# Nanobody edits at the surface of a bacterial YdhG-like protein

## Sequences and site

Target, a bacterial YdhG-like domain-containing protein: MAENKNQPTSVSVLDYINAVEHQKRKSDALKLYAIFNSIMPEPAVLWGDSLIGYGSYHYKYDSGREGDFFLTGFAPRKQNLSVYIIPGFEQLSDLLNKLGKYKTGVSCLYINKLEDINLNILEKLIIESVNYMRENYENKV

Starting binder, a 115-residue nanobody: EVQLVESGGGLVQAGESLRLSCAASGSISSADYVGWYRQPPGKQREGVAAILLNGTTYYAESVKGRFAISKANAKNTVYLQMNSLRPEDTAVYYCKVVLGTTVYWGQGTQVTVSS

In silico complex, binder last:
């Protein structure tokens, strides 16, 4: 996208999660919130209307287009949970084979419910993704 | 503003127990997240245990069944009961509290587990 439409806000993340109507989705989102806050030293921040993001990095494409985005995060969706693995999945097939039942997009895992996956493997995926991001986008001011 | 002070660390032998405390200078009863991190020698800080406002808990796989987090709201204190300690549990342990969008960290307490 030309400019990142989703920007950090001051909206309470836990209030956002607690407003989720689907009880199983809400319970899983609270579990993800506990997991991400225990993996990431940075605070949870609601980006845009719905993205719970942690940390930030600066990107700059060859075109000169640049912006900021979070290092990792998640979103409770109407039909599933999204987990953001920004570098994508090309180097992660061994872990994905152990993860359980999921679908992937370019930079997201889609998970129907957390009981469908191995949470220890999910944590490893998140940690590897974040380590990659910190190593490859490090020029923080 | 909230200040967090950890205590209860020390030198113990493998198999023993310790109880860490994190005293907050203000109310943590409404904290969205309270938890413990640790930093082993030469390694990155890692999450150990957490409890949310609604009671949802998290434990790292390496400590499940051995460590227990609790929160005493009346005392503004978070505890980490650490049983069956192992040498790999050696680390500086840090308390983390999230209130709204603000994250508070303690200064850390050293736990050393000898074989």
């Amino acid at each position: 996208m030309a400019e990142n439409k989703n920007q950090p806000t001051s909206v309470s993340v836990l209030d956002y999660i607690n407003a989720v109507e689907h009880q199983k989705r809400k319970s899983d989102a609270l579990k993800l919130y506990a997991i991400f806050n225990s993996i990431m030293p940075e605070p949870a921040v609601l980006w845009g209307d719905s993205l719970i993001g942690y940390g930030s990095y600066h990107y700059k494409y060859d075109s000169g287009r640049e912006g900021d985005f979070f290092l990792t995060g998640f979103a409770p969706r109407k039909q599933n949970l999204s987990v953001y693995i920004i570098p994508g999945f090309e180097q992660l097939s061994d872990l994905l084979n152990k993860l359980g039942k999921y679908k992937t997009g370019v930079s997201c895992l889609y998970i129907n419910k957390l009981e469908d996956i191995n949470l220890n493997i999910l944590e490893k995926l998140i940690i590897e993704s974040v380590n990659y991001m910190r190593e490859n986008y490090e020029n923080k001011v | 503003e909230v200040q967090l002070v950890e205590s209860g660390g020390g030198l113990v032998q493998a198999g023993e127990s310790l109880r860490l405390s994190c005293a907050a200078s203000g109310s943590i009863s409404s904290a969205d997240y309270v938890g413990w991190y640790r930093q082993p020698p030469g390694k990155q800080r890692e999450g150990v245990a957490a409890i949310l406002l609604n009671g949802t808990t998290y434990y790292a796989e390496s400590v499940k069944g051995r460590f227990a987090i609790s929160k005493a709201n009346a005392k503004n204190t978070v505890y980490l009961q650490m049983n069956s300690l192992r040498p790999e549990d050696t680390a500086v342990y840090y308390c983390k509290v999230v209130l709204g969008t603000t994250v508070y960290w303690g200064q850390g307490t050293q736990v050393t587990v000898s074989s």

The site comprises a helical face spanning target L30 to I39, the following loop from M40 to A44, and flanking residues including L14, N120 and E123. Binder CDR1 and CDR2 lie across the helical face, CDR3 reaches the loop, and framework residues Y37 and G47 hydrogen-bond to the target backbone. Numbering is sequential along each chain and follows no antibody scheme.

All structures and binding outcomes here are computed predictions, with no assay behind them. Each design is made from, and compared with, the best one so far, called the parent sequence.

## The CDR loops across the site

With Y33F/T56S/T101E, predicted affinity falls sharply. In the parent sequence, binder Y33 hydrogen-bonds to target S38 and the N37 backbone, T56 rests against target K31, and T101 grazes target P43. Phenylalanine lacks tyrosine's hydroxyl, a plausible cost, but the variant cannot be placed reliably and the edits cannot be separated. None is kept.

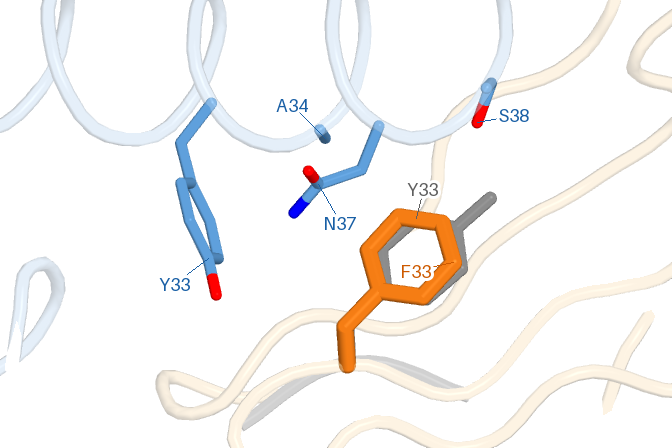
Y33F laid onto the parent pose, with the old side chain gray, the new one orange, and target Y33, A34, N37 and S38 blue. The close-ups each come from a single predicted structure, whose polar contacts are dashed; the text counts only contacts that most of the models share.

Against the parent sequence, V98T/G100R is predicted to bind better, and both edits carry forward. Binder V98 only brushed target Y33, and neither new residue makes a lasting contact. Elsewhere, binder L53 gains packing against target L14, but contacts at the edited positions do not explain the improvement.

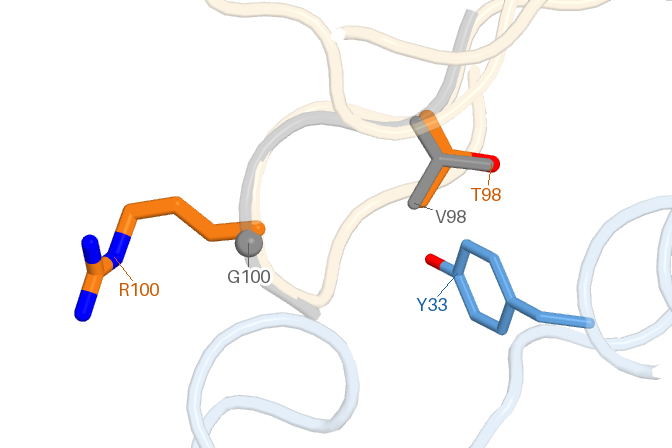
G100R and V98T, shown with target Y33.

Introducing L52V/T56E/Y58W greatly lowers modelled affinity, and the edits are dropped. They alter much of CDR2: binder L52 lay against target L30, Y33 and A34, T56 against K31, and Y58 against A34, I35, S38 and E123. No dependable arrangement emerges to show which change is responsible.

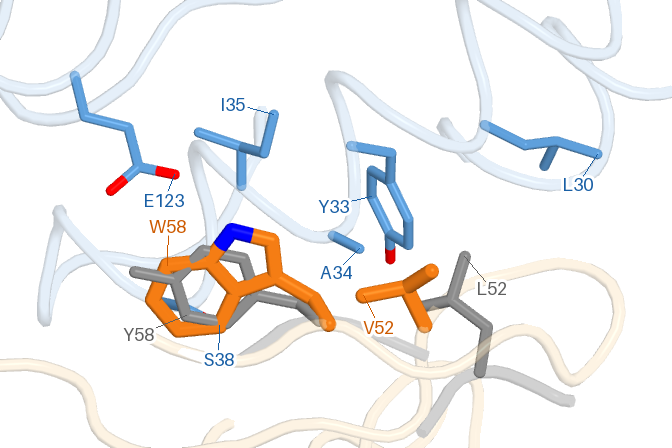
Y58W and L52V laid onto the parent pose, with target L30, Y33, A34, I35, S38 and E123.

The A31F/Y58W/T98Q design is expected to bind better and becomes the parent sequence. Binder W58 loses target A34 but preserves the packing against I35, S38 and E123 and the hydrogen bond to E123, as suits an aromatic ring bearing a donor. Unlike the shorter threonine, binder Q98 reaches target P43 and A44 and hydrogen-bonds to the A44 backbone. Binder F31 makes no stable contact, while binder Y33 and T101 now meet target Y33 and S10, respectively. Glutamine's reach is an attractive explanation, although no edit is isolated.

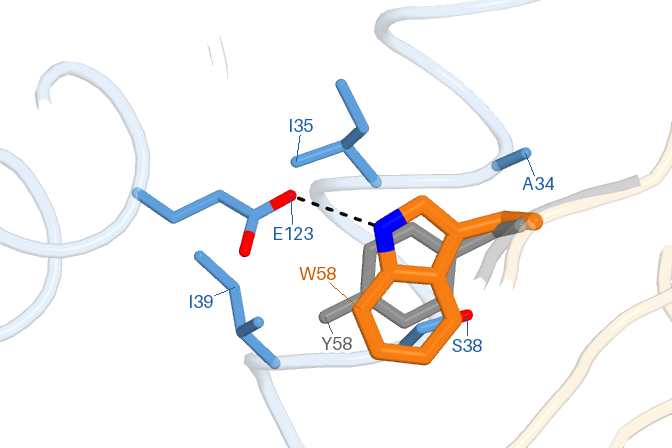
Y58W beside target A34, I35, S38, I39 and E123.

## The helical face and its margins

With D32N/L52N/L53F, computed affinity drops steeply, so the parent sequence stands. Binder D32 and L53 both touched target L14, while L52 covered target L30, Y33 and A34. A polar asparagine may suit that largely nonpolar patch poorly, though the variant gives no trustworthy complex in which to check this.

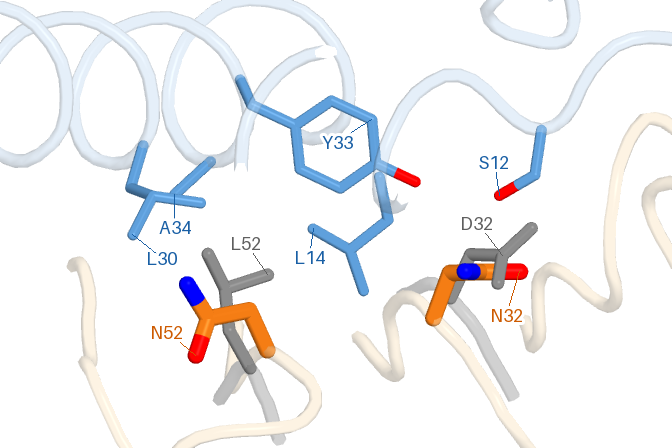
D32N and L52N laid onto the parent pose, with target S12, L14, L30, Y33 and A34.

The S29E/Y33V/R100N variant is judged far worse in predicted binding and is discarded. Binder V33 touches only target N37, giving up tyrosine's hydrogen bonds and its packing against target Y33 and S38. Binder N100 loses arginine's bond to the target S10 backbone, and position 29 stays off the interface. The backbone bond between binder G47 and target S38 also disappears, and binder T101 moves from target S10 to V45, suggesting that the nanobody sits differently.

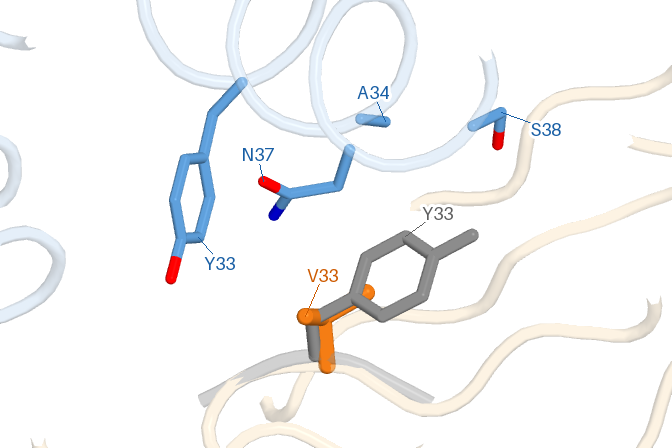
Y33V with target Y33, A34, N37 and S38.

Introducing L52F/T101P strongly reduces expected affinity, and neither edit is retained. Phenylalanine may crowd leucine's place against target L30, Y33 and A34, while proline constrains the backbone where binder T101 met target S10. Both ideas are inferences, since the binding geometry is unresolved.

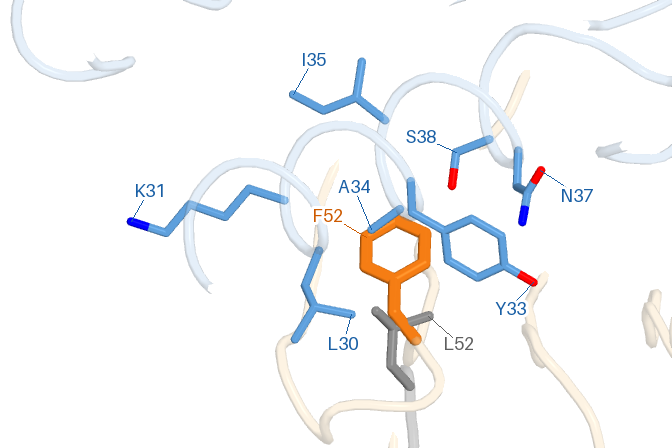
L52F laid onto the parent pose, with target L30, K31, Y33, A34, I35, N37 and S38.

The Y33R/N54G design is predicted to bind much worse and is set aside. It has no reliable placement on the target. Binder N54 only skimmed target L30, so replacing the well-connected binder Y33 with a flexible, charged side chain seems the likelier cause, although glycine could also loosen CDR2.

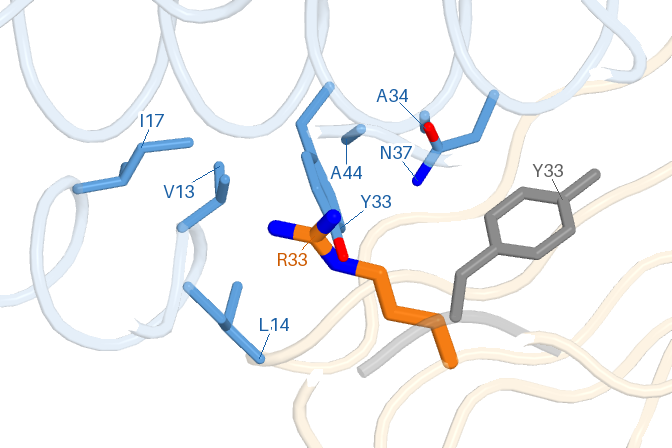
Y33R laid onto the parent pose, with target V13, L14, I17, Y33, A34, N37 and A44.

## CDR1, CDR3 and the end of the helix

With V34M, modelled affinity stays about where it was, and the parent sequence is unchanged. Neither side chain engages the target steadily. Packing between binder Y33 and target Y33 lapses, which suggests that this particular contact contributes little.

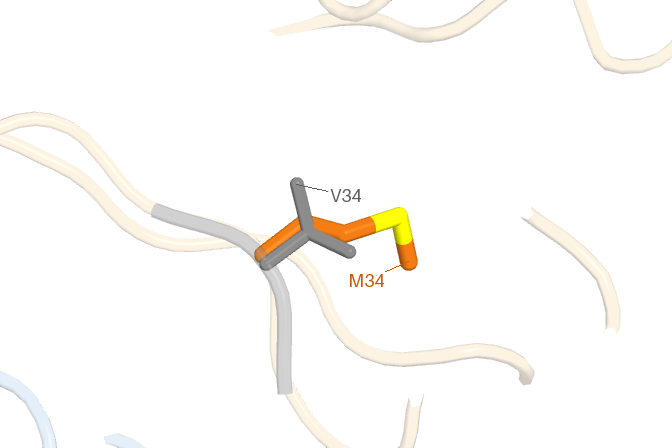
V34M, with no target residue close enough to be drawn.

Compared with the parent sequence, V103W has far weaker predicted binding and is not adopted. Tryptophan keeps valine's contact with target P43 and extends to N37, and binder T57 and Q98 gain hydrogen bonds. However, binder Y33 loses its bond to the target N37 backbone and its packing against target Y33 and S38. The bulky ring appears to disturb a neighbouring interaction worth more than the additions.

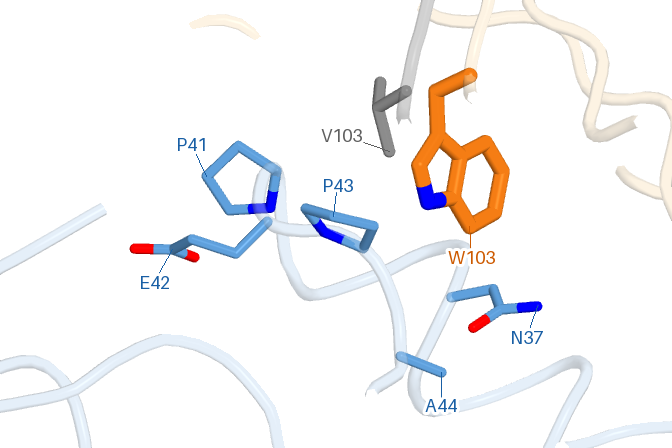
V103W with target N37, P41, E42, P43 and A44.

Introducing Y33S lowers computed affinity by a wide margin, so tyrosine stays. Serine hydrogen-bonds to target N37, but the ring's packing and the bond to target S38 are gone. This single edit indicates that a hydroxyl is insufficient, probably because it needs the ring to hold it at the proper distance.

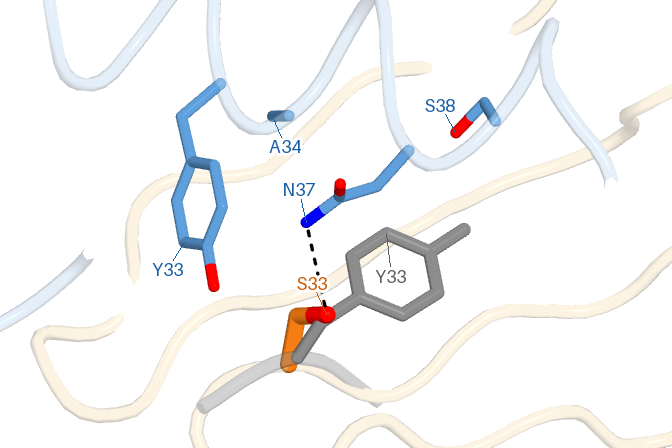
Y33S with target Y33, A34, N37 and S38.

## CDR2 and neighbouring CDR1

The L52Y design is expected to bind far worse and is not kept. Leucine fitted against target L30, Y33 and A34, whereas the tyrosine variant finds no well-defined position. Together with the earlier design containing L52F, this suggests too little room for an aromatic ring.

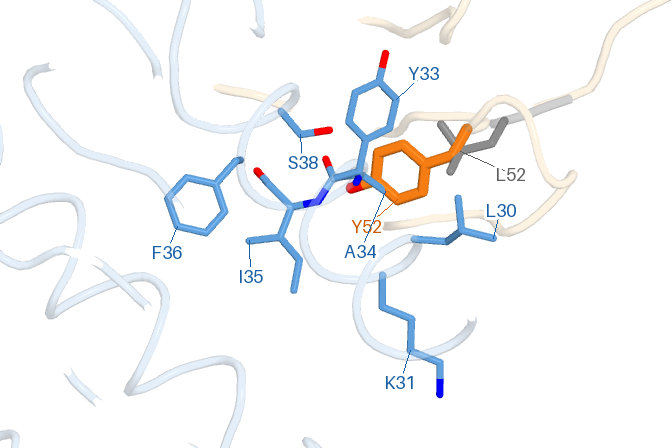
L52Y laid onto the parent pose, with target L30, K31, Y33, A34, I35, F36 and S38.

With L52V, predicted affinity rises, and the edit joins the parent sequence. Valine retains target Y33 and A34 and exchanges L30 for L14. Binder T56 regains contact with target K31, while binder Y33 stops packing against target S38 but keeps its hydrogen bonds. A compact hydrophobic residue may let CDR2 settle more comfortably. The earlier loss with L52V/T56E/Y58W therefore probably reflects T56E, the combination or the different background.

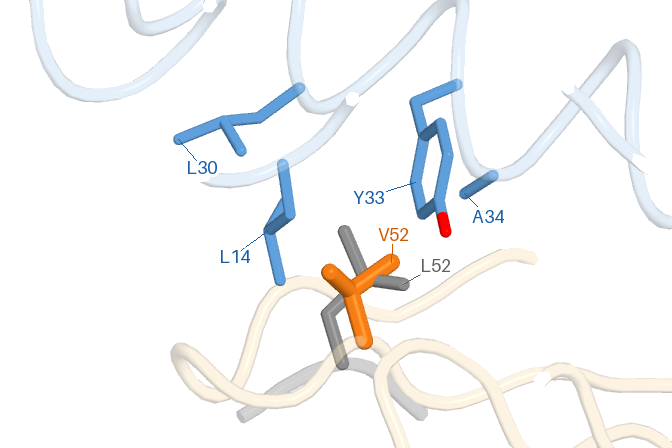
L52V with target L14, L30, Y33 and A34.

The T56Y/T101A variant is judged worse than the parent sequence in computed binding and is dropped. Binder Y56 adds target A34 to the existing K31 contact, but binder V52 loses target L14. Binder A101 gives up target S10 and only grazes P43, A44 and V45. Either loss could outweigh the added packing.

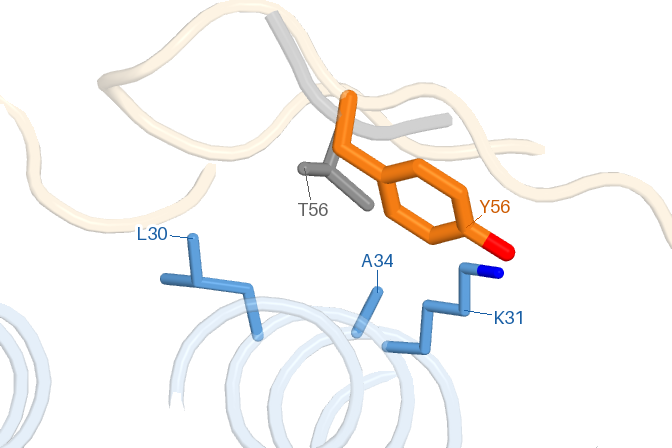
T56Y with target L30, K31 and A34.

Introducing Y33R/L53Q sharply lowers modelled affinity, leaving the parent sequence in place. The edits remove the tyrosine bonded to target N37 and S38 and put a polar residue where leucine met target L14. The complex is too uncertain to interpret, but the result echoes the earlier design containing Y33R.

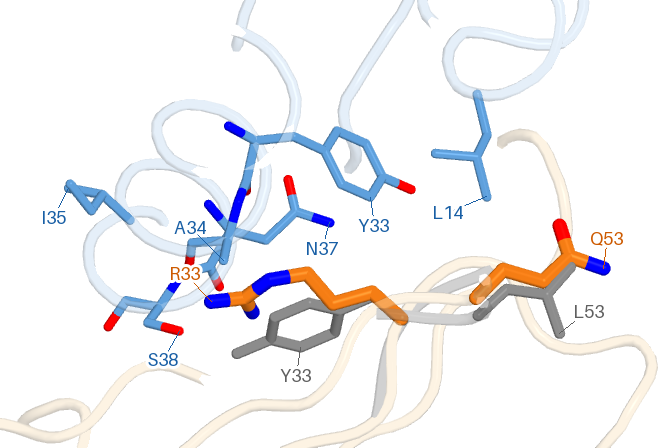
Y33R and L53Q laid onto the parent pose, with target L14, Y33, A34, I35, N37 and S38.

The Y33Q design is predicted to bind much more weakly and is not carried forward. Glutamine touches and hydrogen-bonds to target N37, yet lacks tyrosine's bonds to the N37 backbone and S38. The bonds from binder G47 to target S38 and from binder Q98 to target N37 also vanish. A flexible amide apparently cannot supply the geometry that supports these surrounding contacts.

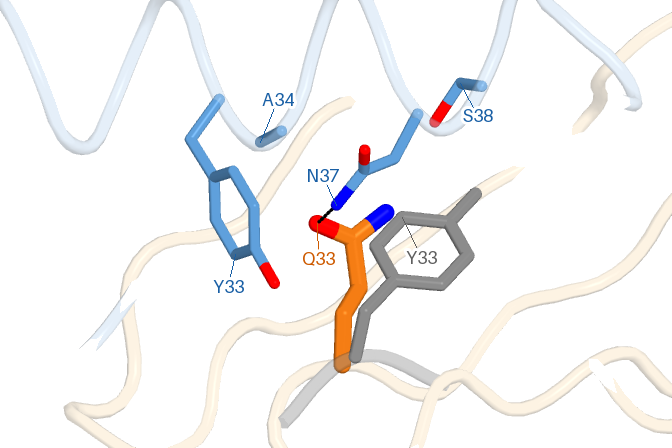
Y33Q with target Y33, A34, N37 and S38.

## The interface as a whole

The best design overall carries A31F/L52V/Y58W/V98Q/G100R relative to the start. It is predicted to bind far better than the starting nanobody, with a confidently modelled interface.

Final sequence: EVQLVESGGGLVQAGESLRLSCAASGSISSFDYVGWYRQPPGKQREGVAAIVLNGTTWYAESVKGRFAISKANAKNTVYLQMNSLRPEDTAVYYCKVQLRTTVYWGQGTQVTVSS

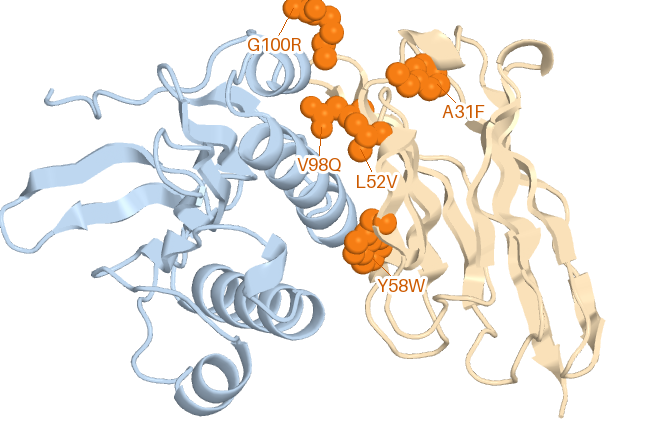
The whole final complex, with the target pale blue, the binder pale orange, and side chains that differ from the start as orange spheres.

The predictions favor a binder that grips the end of the helix at target N37 and S38. Tyrosine at binder position 33 is the clearest preference, since every design replacing it fares far worse. Binder Y37, G47 and K96 add hydrogen bonds to the nearby target backbone, while E61 and W105 meet target N120 and P41, although these positions are untested by edits.

Around this centre, the predictions favor a small aliphatic residue at binder position 52, with valine ahead of leucine. An aromatic donor at 58 suits target I35 and E123, and glutamine at 98 reaches the target A44 backbone. Both W58 and Q98 arrive in a combined edit, however, so their separate value is unknown, as is that of F31 and R100.

The changes to avoid are replacing binder Y33, placing an aromatic or possibly a polar residue at 52, and enlarging V103 to tryptophan. In these models, added contacts do not compensate for disturbing the hydrogen bonds at target N37 and S38.